The binder covers a patch of the Campylobacter FeoA family protein where an exposed strand edge runs between a helix and a loop, with hydrophobic side chains in the middle and arginines around them.

Target sequence: MSINTLEDGQSAKIIGFSADEQLFSRFFSFGISSGKVIKKLSDTLCHDTVAIELGRSCVILRESEANSIIIEPL

Starting minibinder, 87 residues: QNKIIDGKEIQPVKLTAKTQTFTLEDKDGNPVNITFTPKSDDEYIVTVKFEGEPDREANFTIKAKPGQELILILDQDTLIIRITELN

Predicted structure:
Amino acid sequence: MSINTLEDGQSAKIIGFSADEQLFSRFFSFGISSGKVIKKLSDTLCHDTVAIELGRSCVILRESEANSIIIEPL
Amino acid sequence: QNKIIDGKEIQPVKLTAKTQTFTLEDKDGNPVNITFTPKSDDEYIVTVKFEGEPDREANFTIKAKPGQELILILDQDTLIIRITELN
């Protein structure tokens, strides 16, 4: 399952990626990698966008980019 | 290899007790508007509107702290805001 299936405030562990190498490299450079724990940020309106908390950073992604991040809910 | 692929500048911002909007540009020159609306002493509602994609919008709450980064991944572009101070 991907990040897009998380409920607001739900945490998950990243277990893999279906992204191409270029997108994966961008993810990796910002600390988005397997084994990391992320949290879906609470929102009242998001359209074609997903916001997650990763450590001290907030990362804002397109839904299509977020779909390439494979997670296991905690 | 852990380098930043897009090589983006980090825009420092100072948050206050007032609603503030900061404008960045994507690589095509379209404005990306980021609004911080105070919710409590250290909580802000963050609204992101993309002028190049008017149907795209993000709205979420953060517990802000100095040193925190908001990283916007936009196709082949990356925009970063770093919160430097809260007043």

At the start, binder Glu69, Ile71 and Ile73 form backbone hydrogen bonds along this edge, at target Cys58 and Ile60. Every structure and binding effect described here is computed, not measured.

What does R82Q do, when binder Arg82, on the last strand, has no steady contact with the target? Predicted affinity stays level, and the starting design remains the current lead. Gln82 makes no lasting contact either.

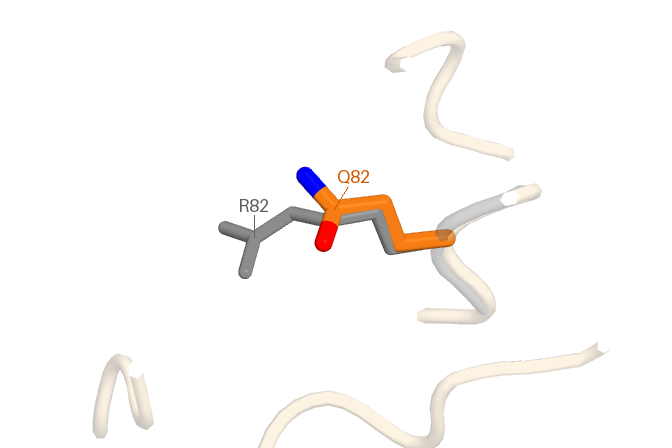
R82Q, with the old side chain gray and the new one orange; target residues, blue in close-ups, are too distant to appear. The close-ups each come from a single predicted structure, whose polar contacts are dashed; some don't hold up in repeat predictions, and the text doesn't count them.

Does I5L matter, in a binder loop where Ile5 only grazes target Ser25 and Ser29? Computed binding is about the same, so Ile5 stays. Leucine rests against target Phe30, apparently adding little.

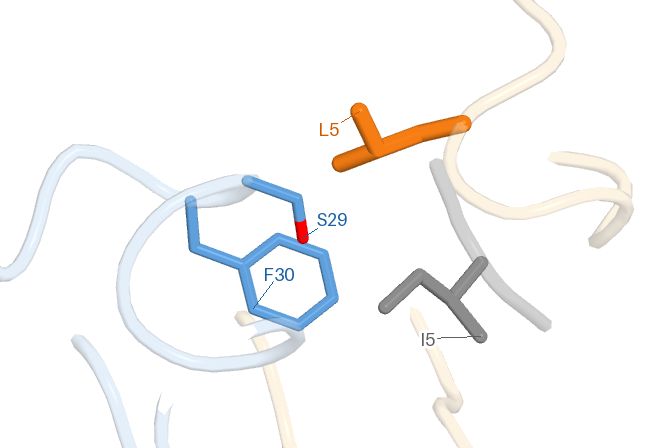
I5L beside target Ser29 and Phe30, with the old binder overlaid on the new pose.

How about N59L, where binder Asn59, on a strand, skims target Ser42 through Leu45? The modelled interaction hardly changes, and the substitution is dropped. Leucine meets target Leu45, a hydrophobic contact perhaps too peripheral to count.

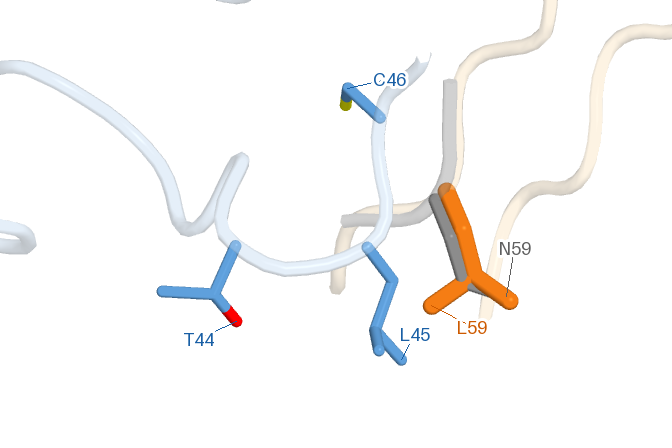
N59L with target Thr44, Leu45 and Cys46.

What follows from E57P/N59P, which replaces that same asparagine along with binder Glu57, a loop residue touching target Leu45 and pairing backbones with target His47? Predicted affinity decreases, and the pair is discarded. Pro57 lies against target Arg62 and Pro59 brushes Cys46, while the binder loses a salt bridge to Arg62 and hydrogen bonds to target Asp48 and Thr49. Proline restricts the backbone and lacks an amide hydrogen, which may distort this stretch, but neither substitution is isolated.

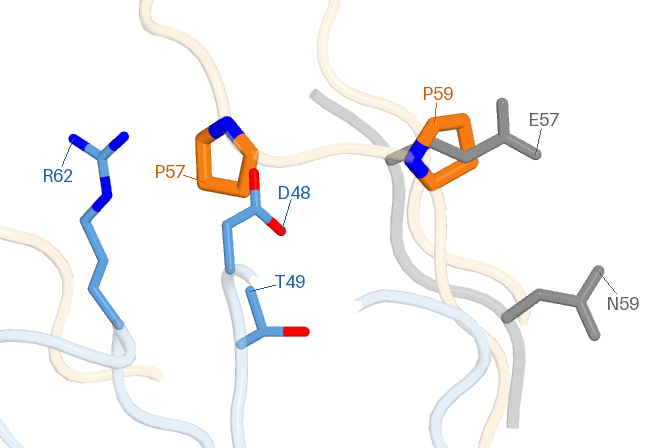
E57P/N59P with target Asp48, Thr49 and Arg62, the old binder overlaid on the new pose.

Can L79G make a difference, given that binder Leu79, on the last strand, has no steady target contact? It is expected to enhance affinity, and this design becomes the current lead. Gly79 only skims target Ile60 and Arg62, but the pose shifts: binder Lys8 reaches target Ser29 and Phe30, and binder Glu69 loses its backbone pairing. Removing the side chain may let the binder settle differently.

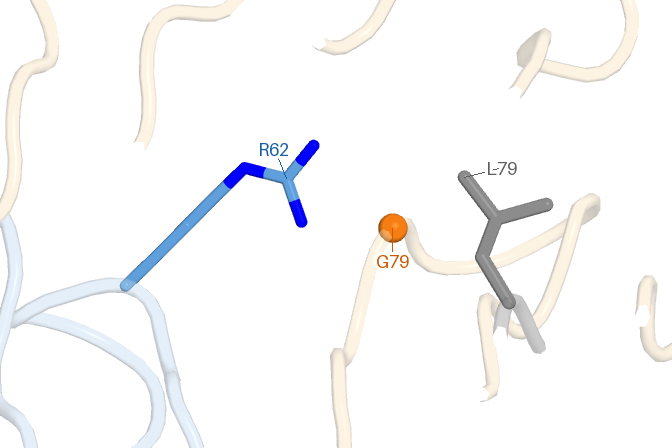
L79G near target Arg62, with the old binder overlaid on the new pose.

What of R56K/R82Q? In a binder loop, Arg56 hydrogen-bonds to target Thr49 and presses against the like-charged Arg62, while binder Arg82 now touches target Phe30, Ser57 and Val59. Computed binding goes up, and both substitutions carry forward. Lys56 lies against Thr49, still near Arg62; Gln82 contacts Phe30 and hydrogen-bonds to Ser57. Glutamine may suit this newly engaged position, though the credit cannot be divided.

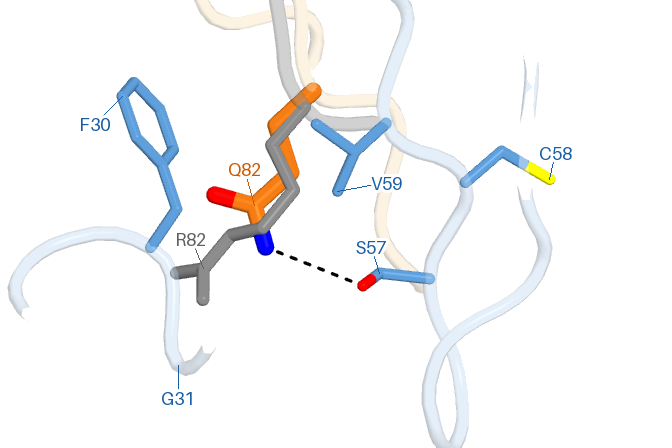
R82Q with target Phe30, Gly31, Ser57, Cys58 and Val59.

How does I81H fare, where binder Ile81, on the last strand, meets target Ile60 through both backbone pairing and side-chain contact? The modelled interaction gets much weaker, so Ile81 stays. Histidine keeps both contacts, which leaves the drop unexplained; possibly isoleucine's shape and nonpolar character fit especially well here.

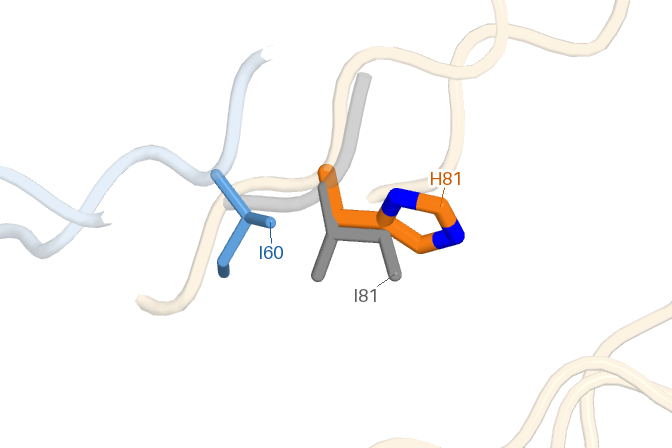
I81H against target Ile60.

Does one extra methylene matter in D77E, when binder loop residue Asp77 holds no steady contact? Predicted affinity increases, and Glu77 joins the current lead. It lies along target Arg26 and forms a salt bridge with it, so reaching that side chain probably helps.

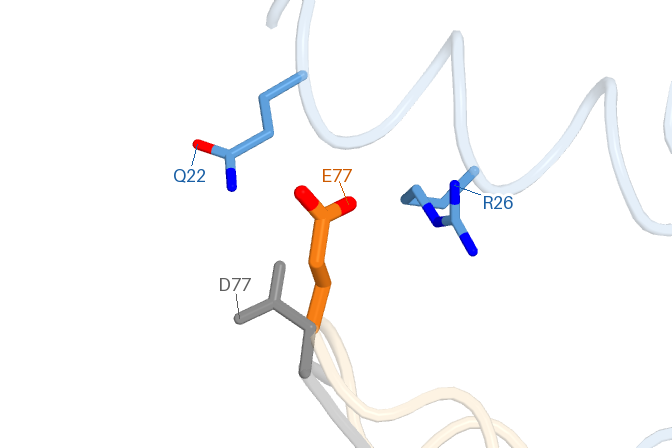
D77E with target Gln22 and Arg26.

What does E57P do alone, with the backbone of binder Glu57 now bonded to target His47 and Thr49? Computed binding holds steady, and Glu57 is retained. Proline trades the His47 hydrogen bond for packing and keeps the Thr49 bond. This points toward Pro59, or the combination, in the earlier loss, although the pose has since changed.

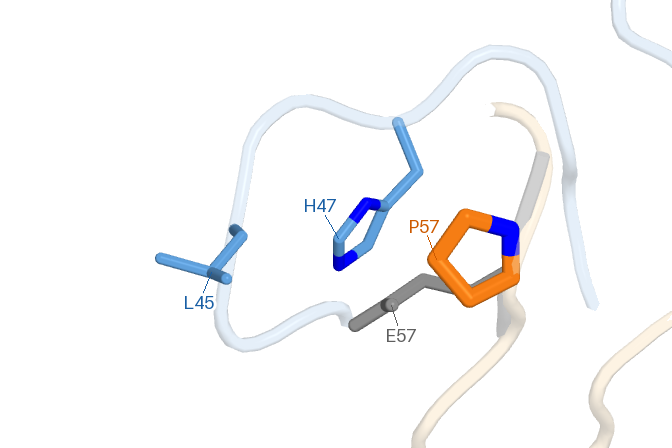
E57P with target Leu45 and His47.

And T78W, where binder loop residue Thr78 touches target Arg26 and bonds through its backbone to target Arg62? Affinity is expected to be similar, so the current lead stands. Tryptophan spreads over target Gln22, Leu23 and Arg26, but the Arg62 bond and binder Glu77's packing disappear, perhaps cancelling the gain.

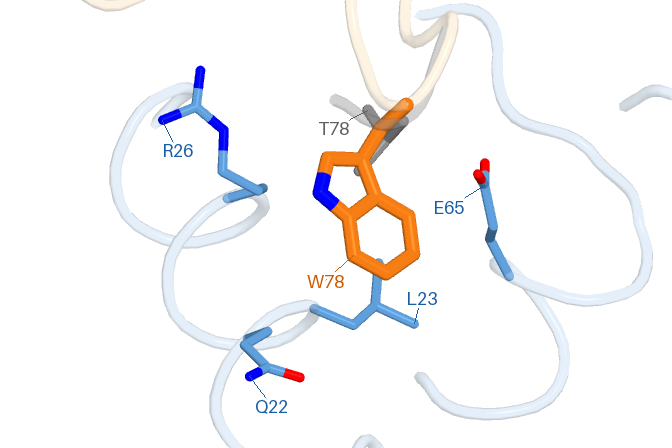
T78W with target Gln22, Leu23, Arg26 and Glu65.

What happens with F60L, when binder Phe60 extends from its strand to target Leu41, Ala51, Cys58 and Ile60? Predicted affinity barely moves, and Phe60 stays. Leucine keeps Cys58 and Ile60, and binder Ala58 also reaches Ile60, suggesting that a smaller hydrophobic group suffices.

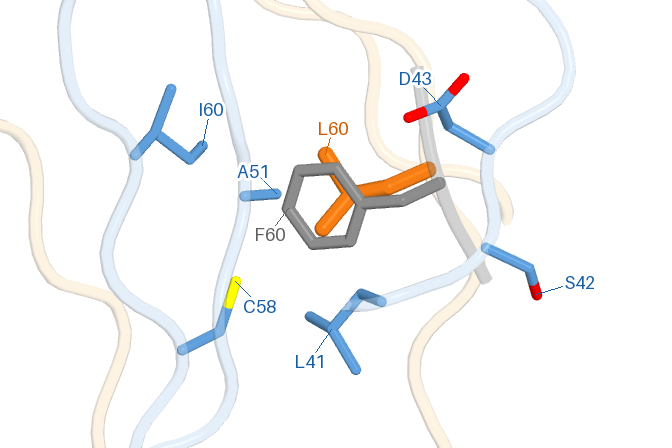
F60L among target Leu41, Ala51, Cys58 and Ile60.

Does the charge reversal K18E register, at a binder loop lysine without steady target contact? The modelled interaction is essentially unchanged, and the substitution is left behind. Glu18 also finds no partner, the likely explanation.

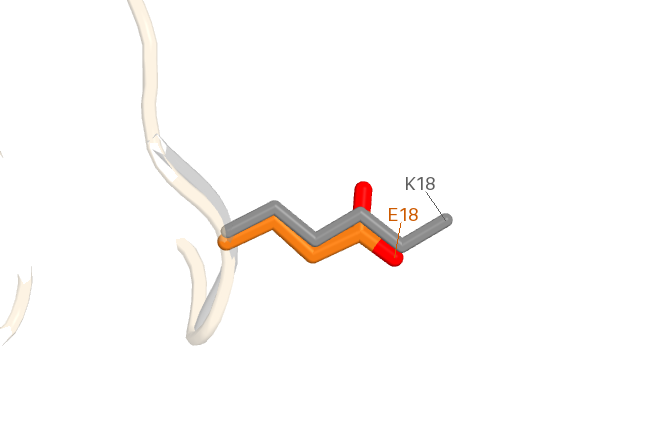
K18E, with no target residue near enough to draw.

How does E57T affect binder Glu57's backbone hold on target His47 and Thr49? Computed binding stays about level, leaving the current lead in place. Threonine keeps both bonds and adds side-chain hydrogen bonds to the backbone of target Leu45 and His47, which may merely replace bonds to water.

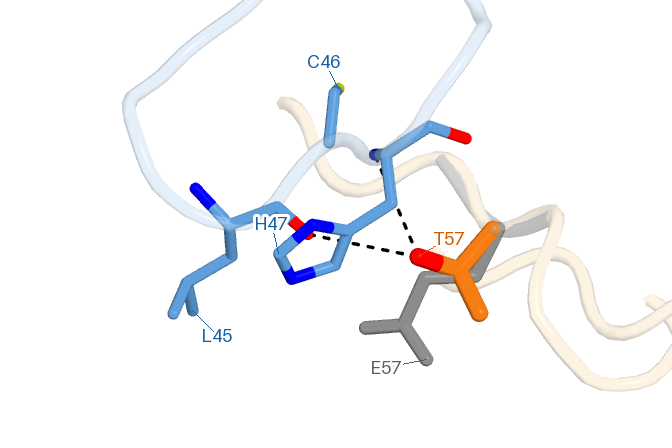
E57T with target Leu45, Cys46 and His47.

What about E53D, which shortens a binder loop glutamate that forms a salt bridge with target Arg62? Little change in affinity is predicted, and Glu53 remains. Aspartate loses the bridge, implying that it contributes little.

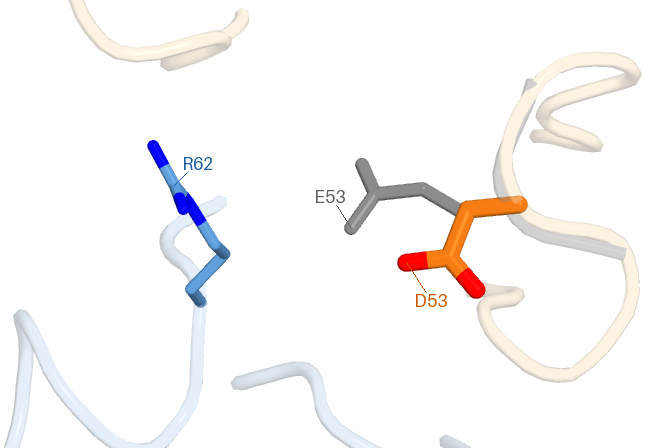
E53D near target Arg62.

Does T61N change anything, where binder strand residue Thr61 just brushes target Ser42? This design is expected to bind about equally and is not kept. Asn61 has no steady contact, consistent with a marginal position.

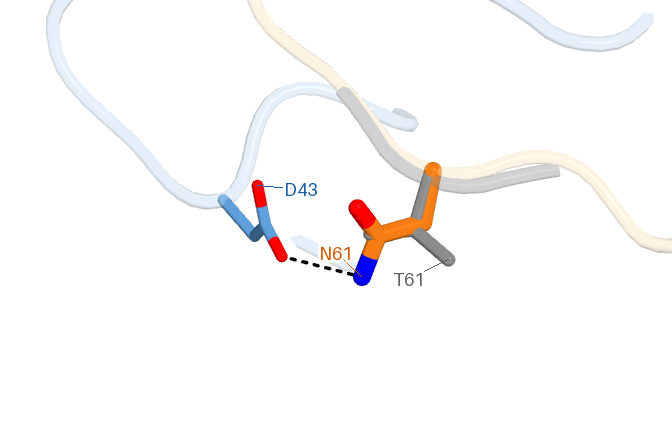
T61N near target Asp43.

What comes of K8E/I81F, when Lys8, on the binder's first strand, hydrogen-bonds to target Ser29 and touches Phe30, and binder Ile81 pairs with target Ile60? Computed binding goes down sharply, and neither is kept. Glu8 loses the Ser29 bonds and scarcely reaches Phe30, while Phe81 retains its Ile60 contacts. Either could be responsible, though the histidine result suggests that rings fit poorly at position 81.

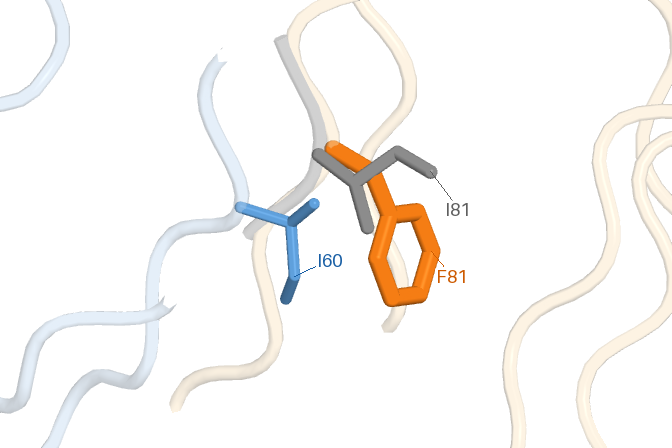
I81F against target Ile60.

How does E77L turn out, given that binder Glu77 both lies along target Arg26 and pairs with its charge? The modelled interaction gets stronger, making this the current lead. Leucine keeps the packing, while binder Asp6 gains a salt bridge to Arg26. Covering arginine's hydrocarbon stem therefore seems to matter more than charge at position 77.

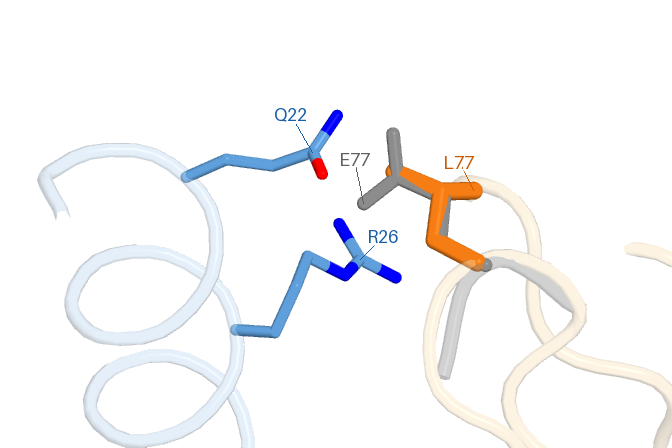
E77L with target Gln22 and Arg26.

What is the effect of F60H/I81T, where binder Phe60 covers target Leu41, Ala51, Cys58 and Ile60, and binder Ile81 also rests on Ile60? It is expected to reduce affinity greatly and is discarded. His60 keeps only Ala51 and Ile60; Thr81 keeps its backbone pairing but loses its packing. Polar groups probably suit this hydrophobic patch poorly, though the two effects cannot be separated.

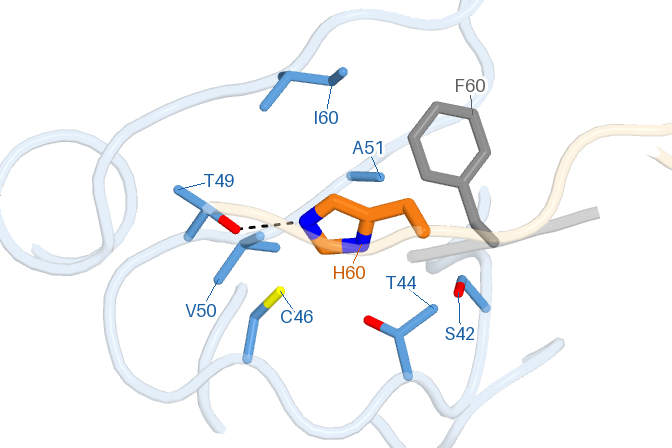
F60H with nearby target residues, including Thr49, Ala51 and Ile60.

The best design overall carries R56K/D77L/L79G/R82Q and is expected to be a much stronger binder than the start, with a confidently predicted interface.

Final sequence: QNKIIDGKEIQPVKLTAKTQTFTLEDKDGNPVNITFTPKSDDEYIVTVKFEGEPDKEANFTIKAKPGQELILILDQLTGIIQITELN

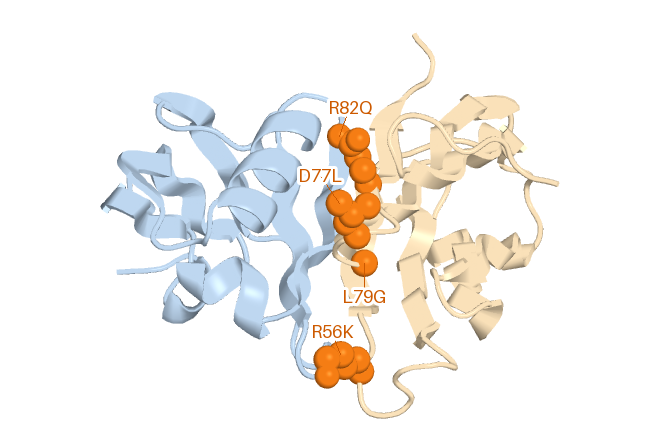
The final complex, with the target pale blue, the binder pale orange and the changed side chains as orange spheres.

The predictions favor a binder strand paired with target Cys58 and Ile60, here through binder Ile83 and Ile81, with binder Ile80 against target Phe27, Phe30 and Leu61. On the binder, they favor isoleucine at 81, glycine over leucine at 79, a hydrophobic side chain at 60, and one at 77 that can lie along target Arg26. Binder Lys56 and Gln82 are favored as a pair, and binder Lys8 supplies contacts to the target helix. Extra contacts around the rim bring little predicted benefit. The changes to avoid are rings or polar groups at binder position 81, and prolines together at 57 and 59.